An exposed phenylalanine sits on a helix of the target, a DUF4268 domain-containing protein, surrounded by lysines, small polar side chains and a glutamate. The binder is an antibody Fv modelled across this helix, a neighbouring helix and an adjoining loop. Every structure and every change in binding described here comes from computation, and none has been measured in the lab.

Target sequence: MDLSFYNKEFNEALKEIPKQNFHNQGLEISVEFVLNSIALKIYNPNWTSEPESPLNAKSRIFFSIWINKKTITENRVYYNIHALKLRELKGYKIQSRNFADLFRSKFSNFQTEWENIDTALGPLTLMEGWINLNKETIKSDIIKLSENFLKVSPIIDSALNNFKYK

Starting Fv: VH: QVQLVQSGAEVKKPGASVKVSCKASGYTSTNANMNWVRQATGQGLEWMGWMWLRSGYTGYAQKFQGRVTMTRNTSISTAYMELSSLRSEDTAVYYCARRNVPNRSTGIEFSEVWGQGTTVTVSS VL: QSVLTQPPSVSAAPGQKVTISCSGSSSIIGRYSVYWYQQLPGTAPKLLIYSNNKRLSGIPDRFSGSKSGTSATLGITGLQTGDEADYYCGTWDADLDVSVVFGGGTKLTVL

The predicted pose of the binder on its target:
Amino acid sequence: MDLSFYNKEFNEALKEIPKQNFHNQGLEISVEFVLNSIALKIYNPNWTSEPESPLNAKSRIFFSIWINKKTITENRVYYNIHALKLRELKGYKIQSRNFADLFRSKFSNFQTEWENIDTALGPLTLMEGWINLNKETIKSDIIKLSENFLKVSPIIDSALNNFKYK
Amino acid sequence: QVQLVQSGAEVKKPGASVKVSCKASGYTSTNANMNWVRQATGQGLEWMGWMWLRSGYTGYAQKFQGRVTMTRNTSISTAYMELSSLRSEDTAVYYCARRNVPNRSTGIEFSEVWGQGTTVTVSS
Amino acid sequence: QSVLTQPPSVSAAPGQKVTISCSGSSSIIGRYSVYWYQQLPGTAPKLLIYSNNKRLSGIPDRFSGSKSGTSATLGITGLQTGDEADYYCGTWDADLDVSVVFGGGTKLTVL
């Protein structure tokens, strides 16, 4: 199994990503091993119920690029946006289906930029798709996917603004 | 094969309102964006706003905020754009444009179709 | 007063190649994908190119698009008299809210 190889490639991609562009938008990036998967996660501490511990917050929004043994067998690298327990997100009055509908309406003009994209999922997975796994290009593919997430991150803030307490 | 048919030409006086319709034929999906774009004679394209057809959510260009209202009636596959407080500068051809977005699980492929345009003339 | 700048006109003879440029700020065209539209006289606009360089189904391969930095280019080879039209670049912007920006348009004359 090549998990050790891919874990190295994910961490090398993280090192090569220009962090300043993400930090300027309030975004943080990390690589972690969770649920037998290697994941690069992109998140804003303001998109959680616990800004001081955003990766452990029960209510949160985050971007993910991930791989595991099953996806390697499928020859795929998956990407998605998760929106967990938004009804508990402090400062907002959110129904998850309404938030997902609004996000997807705003995101729809960008869907041609995302391979194998699906936005017809439940409200917890705002969007999901995959690219073909290529050992020789995986690092650059992760960087490119991360840059695509950076381009659409303002949609999250725009959608959240519609659900602020008034 | 989706086609968009718009309502006929209109002549209006300053201060009136106009409501342009855009009827789609040959489609049943609401997973699409409807855009409205206008063009004065000899001028470029000017985006007015958009609607997500499934939910009816709208976004309007700042220039038209407060004067434009976009609605739809999904049972008859028709979208509407209403522009109020008309001025001579609003004389233009008004287009609707529908964009299907690609989606893996539903099998929808990317496409974009424009209506034929509706001429609105504002004169006294 | 377009955020995206296009030359007002270009011309070339039948069979030749022409390019039409579209430029803007790094926060708009440098960040978001460019779309290209053709508008034949008296007709509605027609989408040719999306996502910078992808042709819509049915568009001949003599139409091409590219983007580098803050500049995008529509290329047309093997010019035909039927290509005489106005051409617009456009982009989508997510920064304030999802919106559409068009260039001012370029009139192509085939002489």

Numbering runs sequentially along each chain and follows no antibody scheme. The phenylalanine is target Phe110, and at the start light-chain Tyr32, Trp92, Ala94 and Val98 gather around it.

## Design 1: light-chain S33Q

The light-chain S33Q variant's affinity for the target is estimated to be lower than that of the starting design. In CDR-L1, Ser33 hydrogen-bonds to target Glu113, whereas glutamine merely rests against it. Light-chain Ser51 also loses its bond to that glutamate, and light-chain Tyr32 its bond to the backbone of target Lys151. The longer side chain probably crowds a polar network that fits serine, so Ser33 stays.

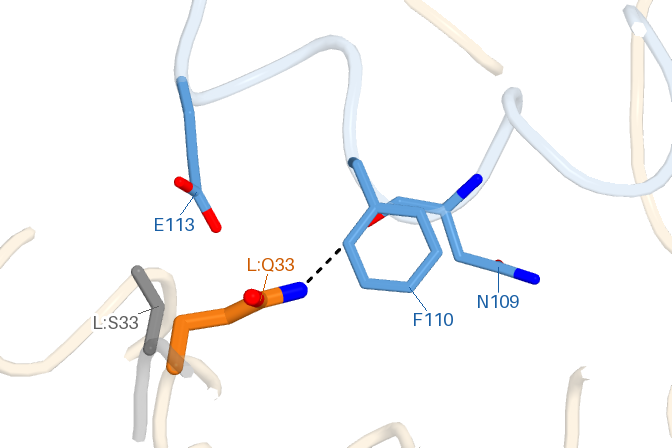
Light-chain S33Q beside target Asn109, Phe110 and Glu113, with the old side chain gray, the new one orange and the target's residues blue. Throughout, dashed lines are the polar contacts of just the one model drawn; the text follows the consensus of the predictions, so the two can differ.

## Design 2: light-chain D93V

Versus the starting design, the light-chain D93V variant is predicted to be the stronger binder. This CDR-L3 position only grazes target Phe110, as either aspartate or valine, so the contacts do not explain the gain. Removing a charge beside a hydrophobic patch may help. Val93 is carried forward.

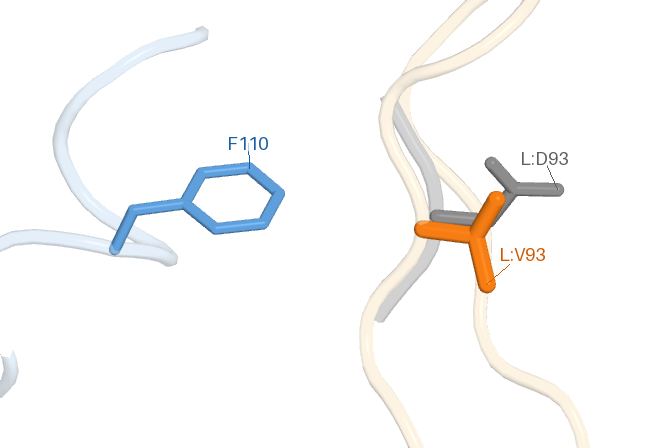
Light-chain D93V beside target Phe110.

## Design 3: light-chain Y50R

The light-chain Y50R change is predicted to be neutral for binding. The framework tyrosine lies against target Thr112, and arginine hydrogen-bonds to it instead. Light-chain Ser51 loses its own bond to that threonine, while light-chain Tyr35 gains one to target Glu113. These exchanges plausibly cancel, and Tyr50 is retained.

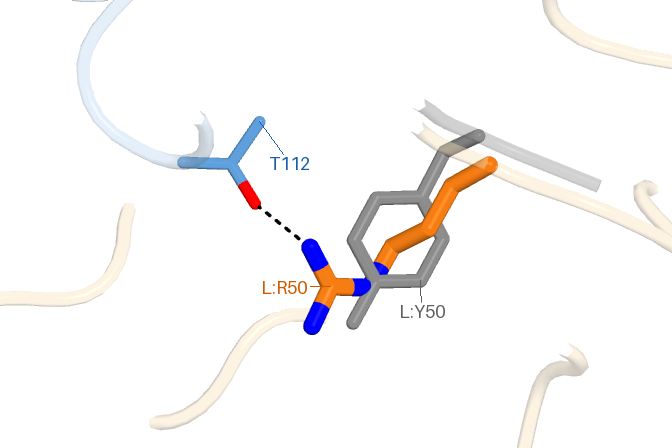
Light-chain Y50R beside target Thr112.

## Design 4: heavy-chain S105A + light-chain R31S

With heavy-chain S105A + light-chain R31S, the complex is expected to form about as readily as with the best design so far. In CDR-H3, alanine gives up the serine's hydrogen bond to target Asp118. In CDR-L1, serine loses the arginine's bonds to target Gln25 and the Leu150 backbone, and hardly reaches target Lys151. Heavy-chain Arg104 gains contact with target Trp130, which may compensate. Neither mutation is kept.

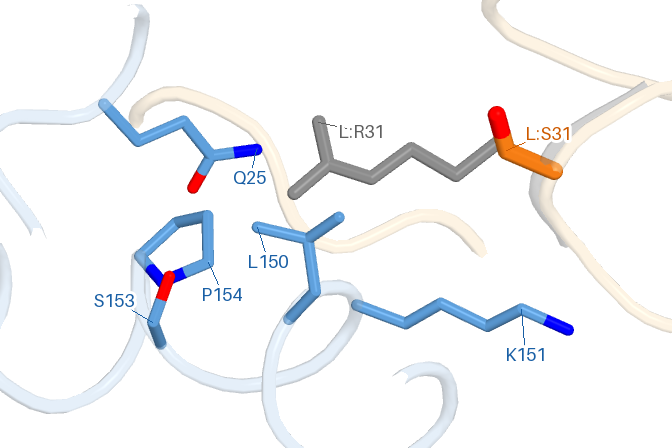
Light-chain R31S with target Gln25, Leu150, Lys151, Ser153 and Pro154.

## Design 5: light-chain Y50F

The light-chain Y50F variant is modelled as binding much like the best design so far. Phenylalanine sits against target Thr112 as tyrosine does, which suggests that the hydroxyl adds little here. Tyr50 stays.

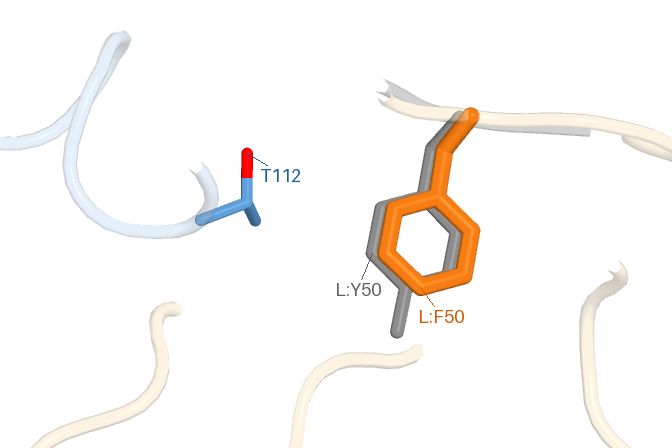
Light-chain Y50F beside target Thr112.

## Design 6: light-chain W92M

With light-chain W92M introduced, the computed affinity holds steady. Methionine covers target Asn109 and Phe110, as the CDR-L3 tryptophan does, although light-chain Ser51 loses its bond to target Thr112. A flexible hydrophobic side chain can apparently stand in for the large ring. The mutation is not carried forward.

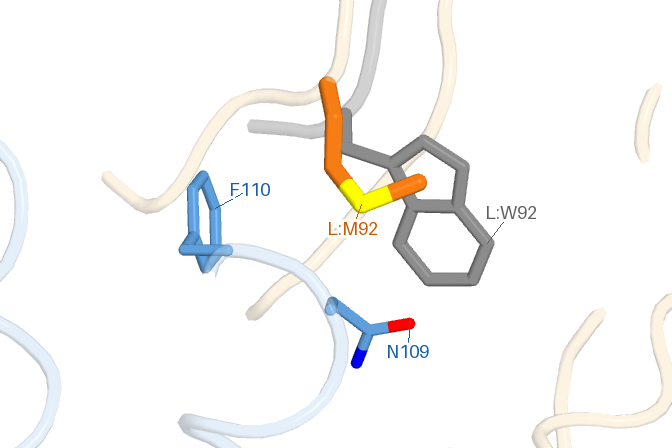
Light-chain W92M with target Asn109 and Phe110.

## Design 7: heavy-chain W52Y

The heavy-chain W52Y variant's affinity is estimated to be higher than that of the best design so far. Either ring at this CDR-H2 position lies against target Ser105 and Ser108. Elsewhere, heavy-chain Pro102 gains packing against target Gln111, while heavy-chain Trp50 loses contact with target Ser105 and light-chain Tyr50 and Ser51 lose their interactions with target Thr112.

These shifts offer no clear explanation, though a smaller, more polar side chain may suit a surface made of serines. Heavy-chain Tyr52 joins light-chain Val93 in the best design so far.

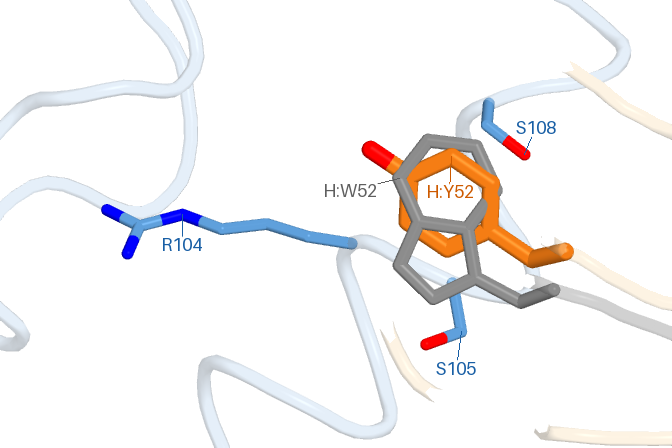
Heavy-chain W52Y with target Arg104, Ser105 and Ser108.

## Design 8: light-chain L56Q

Versus the best design so far, the light-chain L56Q variant is predicted to be an equally good binder. Neither side chain at this CDR-L2 position makes lasting contact with the target, which probably explains why the added polarity matters so little. Leu56 remains.

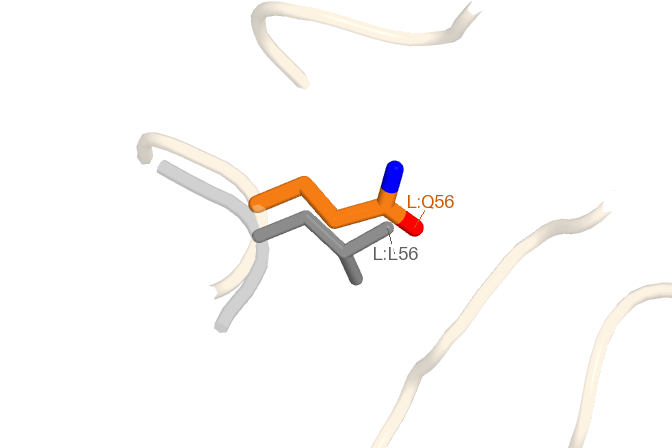
Light-chain L56Q, with no target residue near enough to be drawn.

## Design 9: heavy-chain Y52R

The heavy-chain Y52R change is computed to be neutral for binding. Arginine keeps the contact with target Ser105 and Ser108, so an aromatic ring seems unnecessary here. Heavy-chain Asn103 gains hydrogen bonds to target Gln111, Asp118 and the Thr119 backbone without a predicted benefit, perhaps because surface hydrogen bonds largely replace bonds to water. Tyr52 is retained.

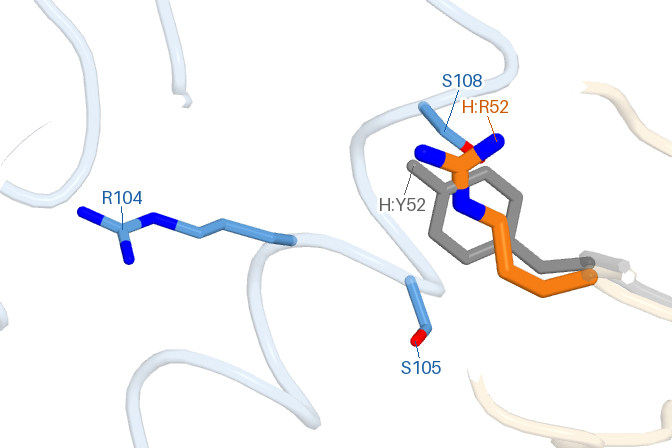
Heavy-chain Y52R with target Arg104, Ser105 and Ser108.

## Design 10: light-chain V98I

After light-chain V98I, the complex is expected to form as readily as before. The CDR-L3 valine touches target Lys106, Asn109 and Phe110. Isoleucine keeps the phenylalanine but trades the others for target Ile155. This looks like an even exchange within the same patch, and Val98 stays.

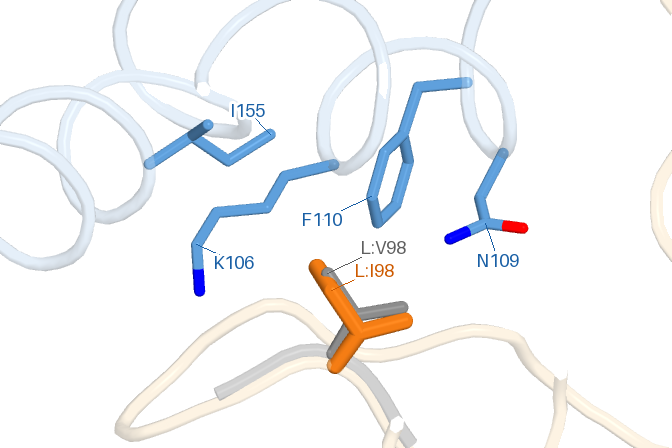
Light-chain V98I with target Lys106, Asn109, Phe110 and Ile155.

## Design 11: heavy-chain Y52W + light-chain S33D

The heavy-chain Y52W + light-chain S33D variant is predicted to be a weaker binder than the best design so far. Tryptophan still meets target Ser105 and Ser108, and packing returns between heavy-chain Trp50 and target Ser105 and between light-chain Tyr50 and target Thr112. Light-chain Asp33 forms a salt bridge with target Lys151 but puts a negative charge beside target Glu113, which loses its hydrogen bonds to light-chain positions 33 and 51.

Repulsion is a plausible cost. However, design 7 already favors tyrosine over tryptophan, so the aspartate's share of the loss is unknown. Both mutations are dropped.

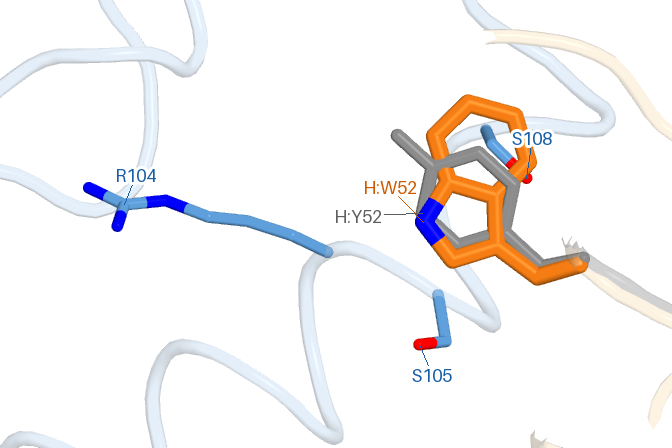
Heavy-chain Y52W with target Arg104, Ser105 and Ser108.

## Design 12: light-chain R31Q

With light-chain R31Q introduced, the predicted affinity is essentially unchanged. Glutamine preserves the bond to the backbone of target Leu150 but no longer leans on target Lys151, whose backbone also loses its bond to light-chain Tyr32. Together with design 4, this suggests that the arginine's charge and reach are dispensable. Arg31 nevertheless stays.

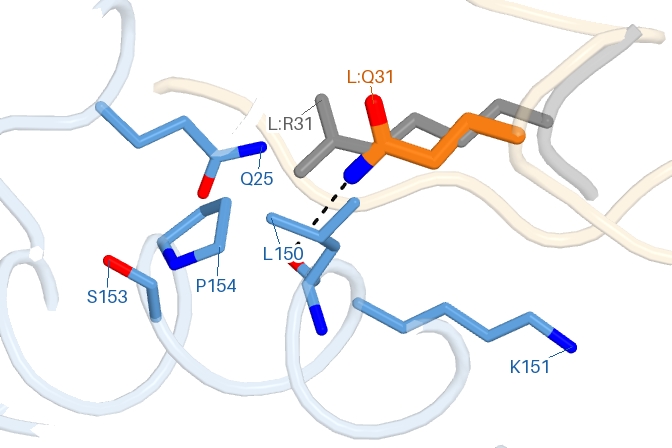
Light-chain R31Q with target Gln25, Leu150, Lys151, Ser153 and Pro154.

## Design 13: heavy-chain N103G

The heavy-chain N103G variant's affinity is estimated to be close to that of the best design so far. In CDR-H3, Asn103 hydrogen-bonds to target Thr119, while glycine only brushes target Ile117. That bond seems to contribute little overall. The mutation is not kept.

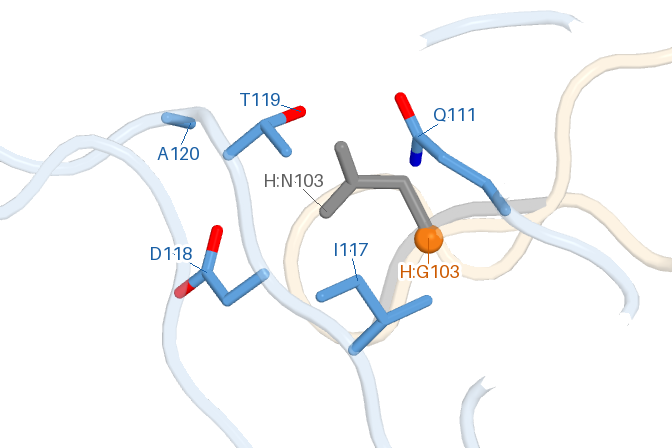
Heavy-chain N103G with target Gln111, Ile117, Asp118, Thr119 and Ala120.

## Design 14: light-chain L96I + V100M

Versus the best design so far, the light-chain L96I + V100M variant is expected to be the stronger binder. In CDR-L3, position 96 only skims target Ser158 and position 100 has no persistent target contact, before or after.

The differences appear elsewhere. Heavy-chain Trp50 gains target Ser105 and leaves target Asn109. Heavy-chain Tyr57 gives up its packing and hydrogen bond with target Lys106 and meets target Asp101, and light-chain Tyr50 regains target Thr112. The mutations may act indirectly, by altering how the loops sit together, but neither can be credited alone. Both are carried forward.

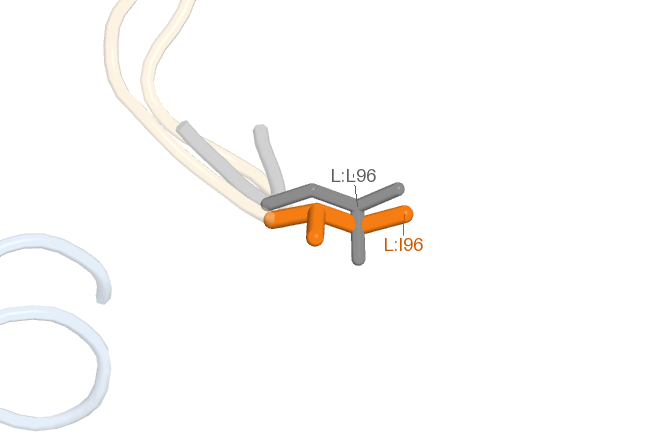
Light-chain L96I, with no target residue near enough to be drawn.

## Design 15: heavy-chain N103Q

The heavy-chain N103Q change is predicted to be neutral for binding. Glutamine keeps the hydrogen bond to target Thr119, also bonds to its backbone and lies against target Asp118. Since neither removing nor lengthening the side chain shifts the outcome, the position appears tolerant. Asn103 remains.

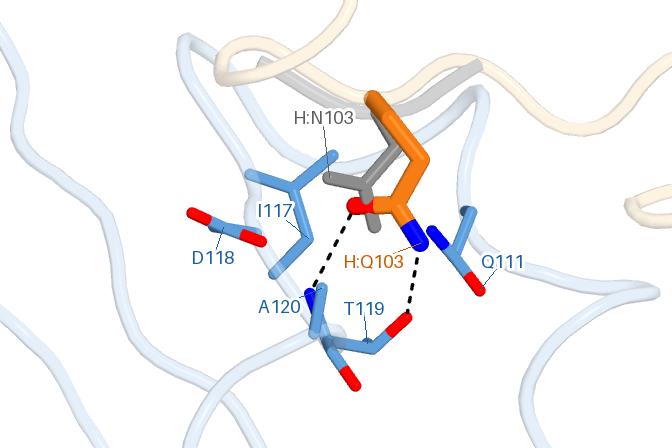
Heavy-chain N103Q with target Gln111, Ile117, Asp118, Thr119 and Ala120.

## What the predictions favor

The best overall is design 14, which carries heavy-chain W52Y and light-chain D93V + L96I + V100M. It is predicted to bind far better than the starting Fv, and its interface is modelled with confidence.

Final Fv: VH: QVQLVQSGAEVKKPGASVKVSCKASGYTSTNANMNWVRQATGQGLEWMGWMYLRSGYTGYAQKFQGRVTMTRNTSISTAYMELSSLRSEDTAVYYCARRNVPNRSTGIEFSEVWGQGTTVTVSS VL: QSVLTQPPSVSAAPGQKVTISCSGSSSIIGRYSVYWYQQLPGTAPKLLIYSNNKRLSGIPDRFSGSKSGTSATLGITGLQTGDEADYYCGTWVADIDVSMVFGGGTKLTVL

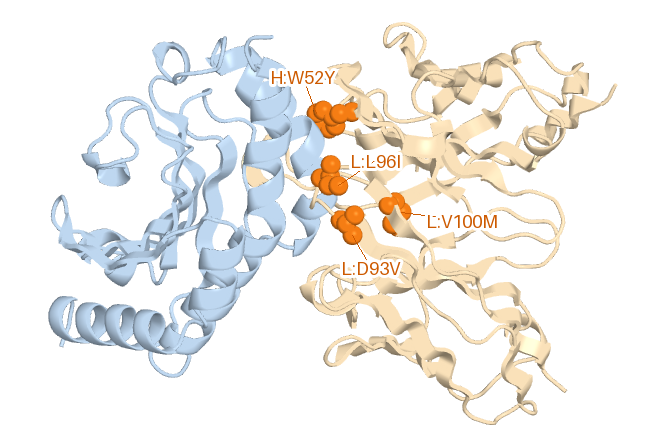
The whole final complex, with the target pale blue, the binder pale orange and the side chains that differ from the start as orange spheres.

The predictions favor a hydrophobic cover for target Phe110, supplied by light-chain Tyr32, Trp92, Ala94 and Val98, with methionine acceptable at 92 and isoleucine at 98. Around it, heavy-chain Arg54 and Arg104 form salt bridges with target Asp101 and Asp118 respectively, and light-chain Asp97 pairs with target Lys106. Heavy-chain Asn33 bonds to target Ser108 and Asn109, heavy-chain Trp50 and Tyr57 lay their rings along the helix, and the CDR-H3 backbone bonds to target Gln111 and Ile117. These surrounding contacts are untested by mutation, so their importance is inferred from the structure.

At heavy-chain 52, the predictions prefer tyrosine to tryptophan, with arginine about as good as tyrosine. They also favor light-chain Val93 and the Ile96 and Met100 pair, although these scarcely meet the target. Light-chain 31, 50 and 56 and heavy-chain 103 accept the substitutions tried without gain. Opposite target Glu113, they favor a small hydrogen-bonding serine at light-chain 33, and argue against the longer glutamine and, less certainly, a negative charge.